# Fitting a minibinder to a DUF2203 family protein

A surface that mixes oily and charged side chains poses a chemical problem: a binder must cover the nonpolar groups while leaving the charges either in water or beside a suitable partner. The site on this target, a bacterial DUF2203 family protein, is such a surface. It is mostly helical, with leucine, isoleucine and valine interspersed among arginine, glutamate and aspartate.

Target sequence: MKARYFTLEEAQATLPQVKKLMEQVQSARREILRLRPDALPAIEQAALNGGNKLLGELAVHVMRLEEGVRGIMALGAVIKDIDAGLVDFIGLRNGREIFLCWQYGEEAIGYWHELNAGFAGRRPLDEYIQ

Starting minibinder, 79 residues: SKEERIRALRTLIKILAALLIFRAGPGVPGEAFTFPLDEDGNQLYPVDLTPEEEARPEVQRAQAALEKARKELREVRAQ

All structures here are computed, and each outcome reflects a prediction about the interface rather than a measured affinity. Each variant is made from the current lead, the best design so far, and compared with it. Substitutions are always in the binder.

## 1. Positions 36 and 45

Tryptophan in place of Pro36, together with leucine in place of Tyr45, is predicted to be tolerated. Both positions lie in loops. Pro36 rests against target Arg70 and Met73, whereas the larger tryptophan keeps only Arg70, and binder Leu37 loses its backbone hydrogen bond to that arginine. Position 45 has no lasting target contact in either form. The losses carry no evident net cost, but without a gain the starting design remains the current lead.

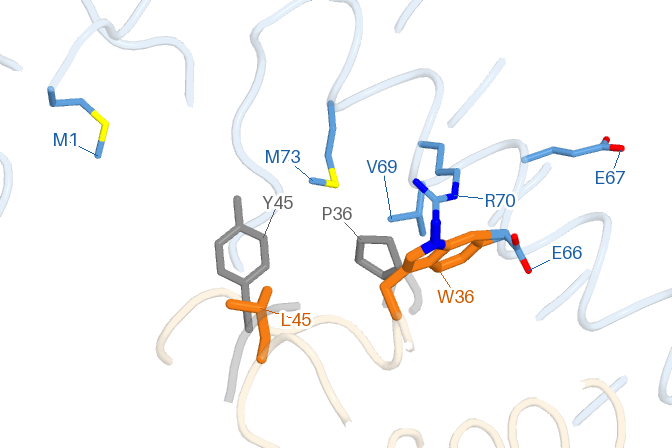
Tryptophan in place of Pro36 and leucine in place of Tyr45, with old side chains gray, new ones orange and target residues, including Arg70 and Met73, blue. Here and below, any dashes link polar atoms that lie close in one sampled model; some don't hold up in repeat predictions, and the text doesn't count them.

## 2. Position 14

With glutamine in place of Lys14, predicted binding is reduced. The lysine, in helix 1, lies against target Glu66 and forms a salt bridge with it. Glutamine still reaches Glu66 and makes a hydrogen bond, but it is neutral. Losing the charge pairing with nothing to compensate is the likely cost, and Lys14 stays.

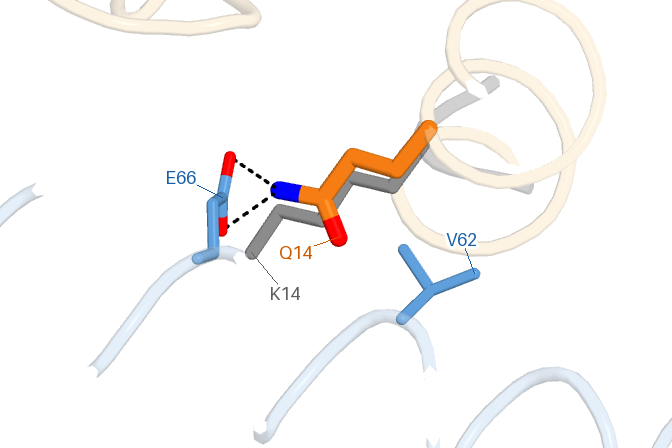
Glutamine in place of Lys14, beside target Val62 and Glu66.

## 3. Positions 12 and 15

Isoleucine in place of Leu12 and lysine in place of Ile15 are, as a pair, strongly disfavored by the calculation. In the current lead these helix 1 residues meet nonpolar partners: Leu12 contacts target Ile43, and Ile15 contacts target Leu58 and Ala59. The variant cannot be placed reliably on the target, so its contacts are unknown. Burying a charge at position 15 is a plausible cause, although the altered branching at 12 may contribute. Neither substitution is kept.

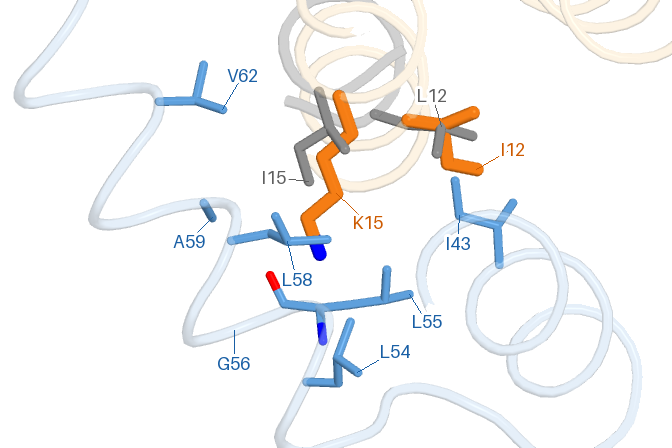
Isoleucine in place of Leu12 and lysine in place of Ile15, laid onto the earlier design's pose near target Ile43, Leu58 and Ala59.

## 4. Positions 23 and 49

Glutamine in place of Arg23, combined with phenylalanine in place of Leu49, improves predicted binding. Arg23, in helix 1, makes a backbone hydrogen bond with target Asp83, while the glutamine only grazes target Arg36. Binder Leu19 also loses its backbone hydrogen bond to Arg36, and loop position 49 has no consistent target partner before or after.

These contacts do not explain the gain. Removing a positive charge near target Arg36 might ease repulsion, but neither substitution is tested alone. Both pass into the current lead.

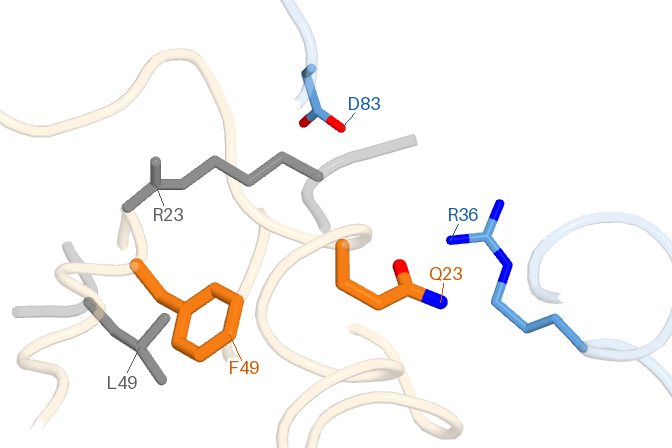
Glutamine in place of Arg23 and phenylalanine in place of Leu49, shown with target Arg36 and Asp83.

## 5. Positions 10 and 24

A variant with lysine in place of Arg10 and glutamate in place of Ala24 is disfavored by the calculation. Neither position 10 in helix 1 nor position 24 in a loop engages the target consistently in either design, so the contacts offer no explanation. An effect on the binder's own conformation or charge distribution is possible. The pair is dropped.

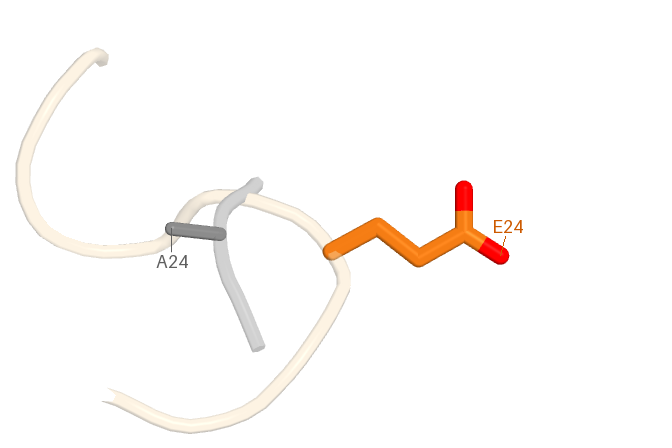
Glutamate in place of Ala24, with no target residue close enough to draw.

## 6. Position 44

Lysine in place of Leu44 leaves predicted binding essentially unchanged. This loop residue forms no persistent contact with the target as either side chain, so the new charge can probably stay in water. The current lead keeps its leucine.

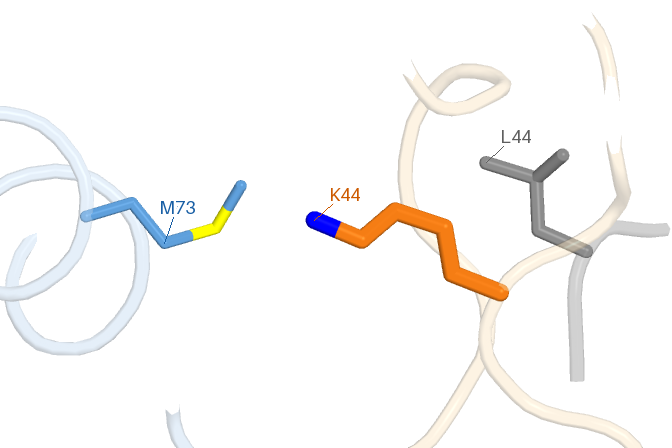
Lysine in place of Leu44, with the old binder laid onto the new pose and target Met73 drawn.

## 7. Positions 15 and 23

Threonine in place of Ile15, along with leucine in place of Gln23, is predicted to be severely damaging. Ile15 spans target Leu58 and Ala59, but the smaller, more polar threonine reaches only Leu58. Position 23 brushes target Arg36 as before. The binder also shifts: its Leu19 takes over from Leu12 against target Ile43, and its Ala62 leaves target Leu40.

A poorer nonpolar fit at 15 could unsettle the whole arrangement, though a role for Leu23 cannot be excluded. The current lead stands.

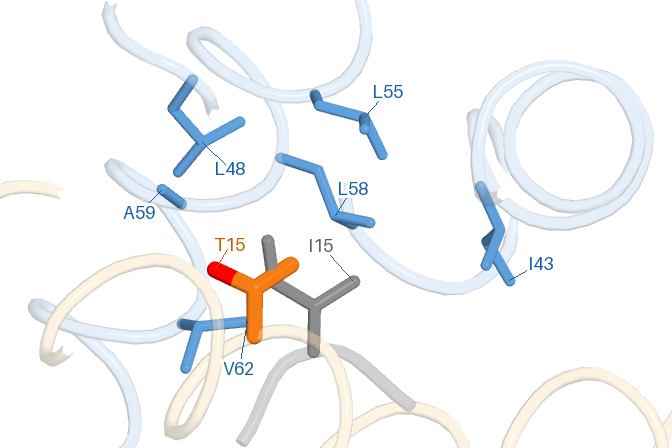
Threonine in place of Ile15, among target residues including Ile43, Leu58 and Ala59.

## 8. Position 26

Alanine in place of Pro26 is predicted to be tolerated. Either residue makes only glancing contact with target Asp81. Proline restricts the backbone more than alanine does, but that restraint seems to matter little at this loop position. The substitution is not carried forward.

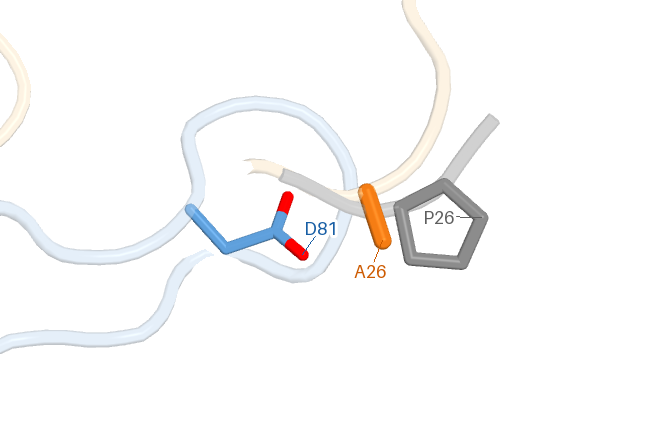
Alanine in place of Pro26, near target Asp81.

## 9. Position 15

Methionine in place of Ile15 reduces predicted binding. Like isoleucine, it sits against target Leu58 and Ala59. Elsewhere, binder Pro36 gains contact with target Met73, while binder Ala62 loses target Leu40.

This variant isolates position 15 and suggests that being nonpolar is not enough there. Compact, branched isoleucine probably fits better than long, flexible methionine, a reading also consistent with the lysine and threonine variants. Ile15 is retained.

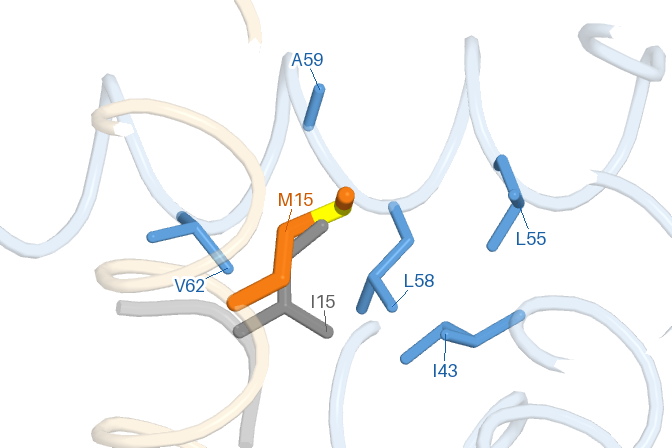
Methionine in place of Ile15, with target Ile43, Leu55, Leu58, Ala59 and Val62.

## 10. Positions 16 and 61

With glutamate in place of Leu16 and proline in place of Arg61, predicted binding is greatly reduced. Leu16 in helix 1 normally covers target Ile43, while Arg61 in helix 4 lies along target Leu40 and forms a salt bridge with target Glu44. The calculation finds no dependable binding arrangement for the variant.

Either substitution could be responsible. Glutamate brings charge to an oily contact, and proline both removes the positive charge and tends to disrupt a helix. Both are discarded.

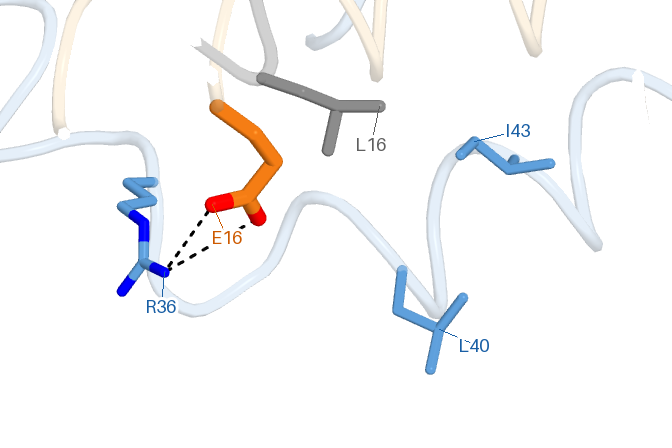
Glutamate in place of Leu16, shown with target Arg36, Leu40 and Ile43.

## 11. Positions 14 and 35

Tyrosine in place of Lys14 and tryptophan in place of Phe35 are together predicted to be tolerated. Tyrosine trades the salt bridge with target Glu66 for a hydrogen bond and leans on target Val62. In the loop, Phe35 contacts target Val62, Leu65 and Glu66. Tryptophan gives up Val62, extends to target Val69 and Arg70, and adds a hydrogen bond to Glu66.

Binder Thr34 also gains target Met73, but binder Leu19 and Phe22 lose target Ala39 and Leu33, respectively. Gains and losses may cancel, which would explain why the salt bridge is missed less than with glutamine at 14. The current lead is unchanged.

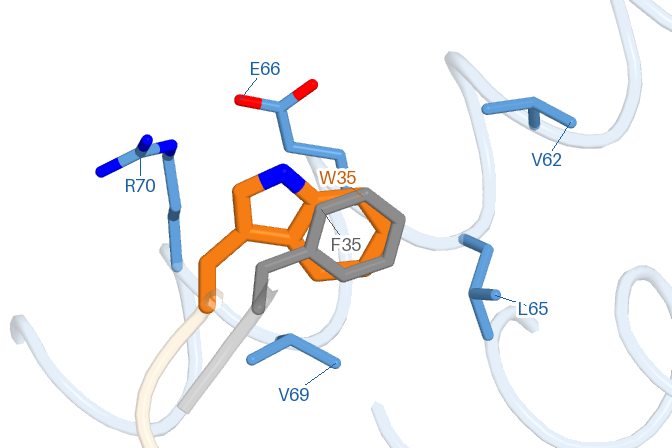
Tryptophan in place of Phe35, beside target Val62, Leu65, Glu66, Val69 and Arg70.

## 12. Position 67

Lysine in place of Glu67 is neither favored nor disfavored by the calculation. The charge reversal falls at a helix 4 position that has no regular target partner in either design. Binder Phe35 picks up contact with target Val69 without evident benefit, and Glu67 stays.

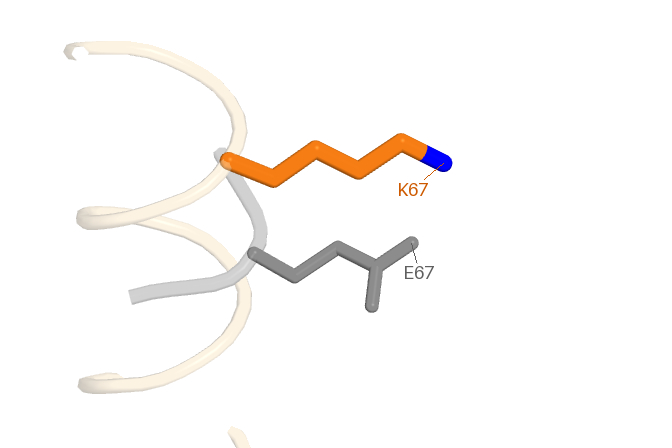
Lysine in place of Glu67, with no target residue within drawing range.

## 13. Position 62

Leucine in place of Ala62 is predicted to be advantageous. From helix 4, both side chains contact target Leu40. Alanine offers only a methyl group, so leucine probably buries more of the same nonpolar partner. Leu62 joins Gln23 and Phe49 in the current lead.

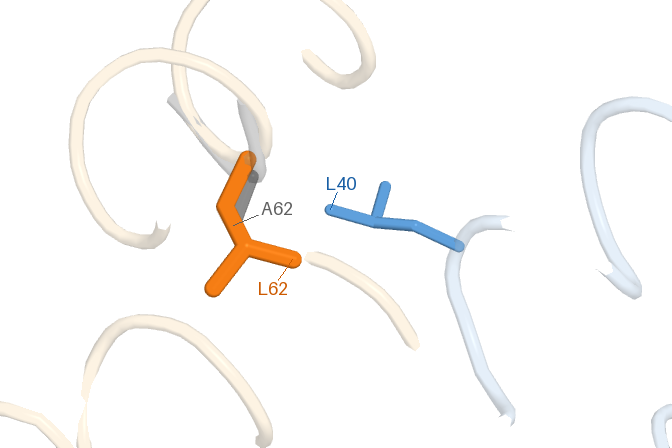
Leucine in place of Ala62, next to target Leu40.

## 14. Position 30

Alanine in place of Gly30 is favored by the calculation. The glycine, in helix 2, forms a backbone-to-backbone hydrogen bond with Ile79 on a target strand. With alanine, the interaction becomes a packing contact with that isoleucine. The added methyl group may cover nonpolar surface, and alanine's greater preference for helices may also steady this segment. The current lead now includes Ala30.

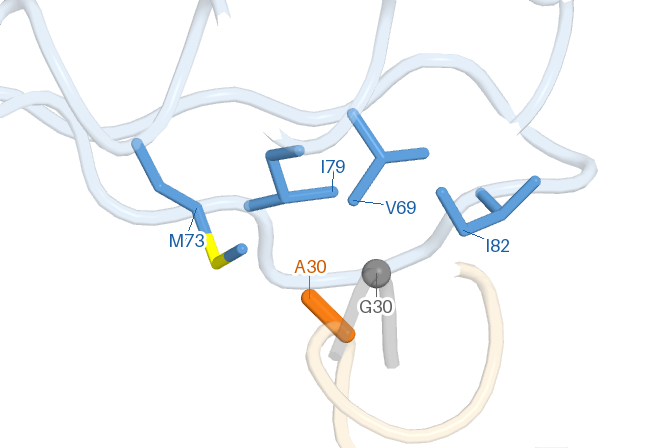
Alanine in place of Gly30, with target Val69, Met73, Ile79 and Ile82.

## 15. Position 17

With isoleucine in place of Ala17, predicted binding is about the same. Neither residue at this helix 1 position holds a contact with the target. Binder Thr11 gains target Ala59 and binder Phe33 gains target Leu65, while binder Ala18 loses target Val62. These indirect adjustments appear to balance, and Ala17 remains.

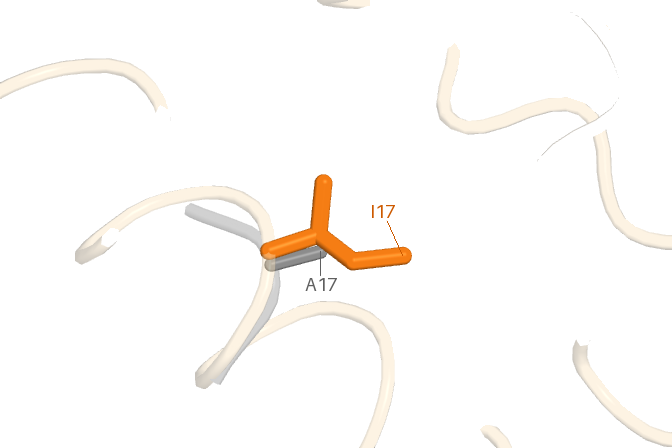
Isoleucine in place of Ala17, with no target residue near enough to show.

## 16. Position 33

Tyrosine in place of Phe33 is predicted to be tolerated. The aromatic ring in helix 2 keeps its contact with target Ile82 and now also reaches target Val69. The shared ring probably does the useful work, with the hydroxyl adding little. The current lead retains phenylalanine.

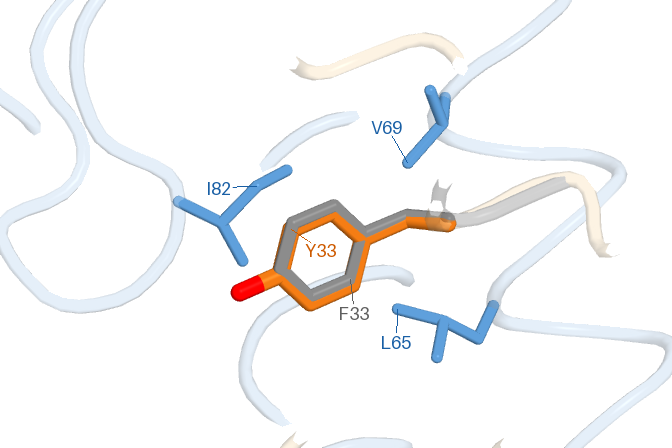
Tyrosine in place of Phe33, near target Leu65, Val69 and Ile82.

## 17. Position 69

Glycine in place of Ala69 leaves predicted binding effectively unchanged. The alanine, in helix 4, has no sustained target contact, and glycine only skims target Leu48. So marginal a contact apparently counts for little, and the substitution is not adopted.

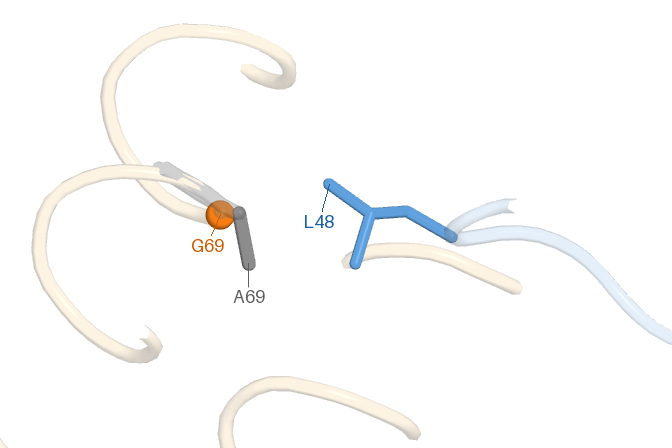
Glycine in place of Ala69, shown with target Leu48.

## What the target wants from a binder

The best design overall is variant 14, which carries Gln23, Ala30, Phe49 and Leu62. Its predicted binding is greatly improved over the start, and its interface is modelled with confidence.

Final sequence: SKEERIRALRTLIKILAALLIFQAGPGVPAEAFTFPLDEDGNQLYPVDFTPEEEARPEVQRLQAALEKARKELREVRAQ

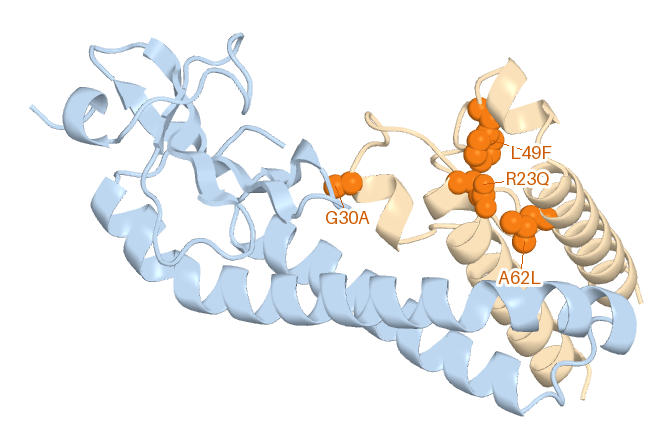
The whole final complex, with the target pale blue, the binder pale orange and side chains that differ from the start as orange spheres.

The predictions favor a nonpolar face on binder helix 1. Leu12 and Leu16 cover target Ile43, Ala18 meets target Val62, Leu19 meets target Arg36 and Ala39, and Phe22 lies among target Arg29, Ile32, Leu33 and Leu65. At position 15, facing target Leu58 and Ala59, isoleucine fares best of the residues tried.

Around that face, the calculation prefers modest added nonpolar bulk: alanine at 30 against target Ile79 and leucine at 62 against target Leu40. Aromatic rings at 33 and 35 cover target Ile82 and the area around target Leu65, and variants with larger aromatics there bring no predicted gain. Complementary charges complete the modelled interface, with binder Lys14, Glu58 and Arg61 pairing with target Glu66, Arg36 and Glu44, respectively. Of these, only Lys14 is tested alone.

The predictions argue against methionine at 15 and against giving up the Lys14 salt bridge without compensation. With less certainty, because the evidence comes from paired substitutions, they favor keeping Gln23 with Phe49, and avoiding polar or charged residues at 15 and 16, proline at 61, and lysine at 10 with glutamate at 24.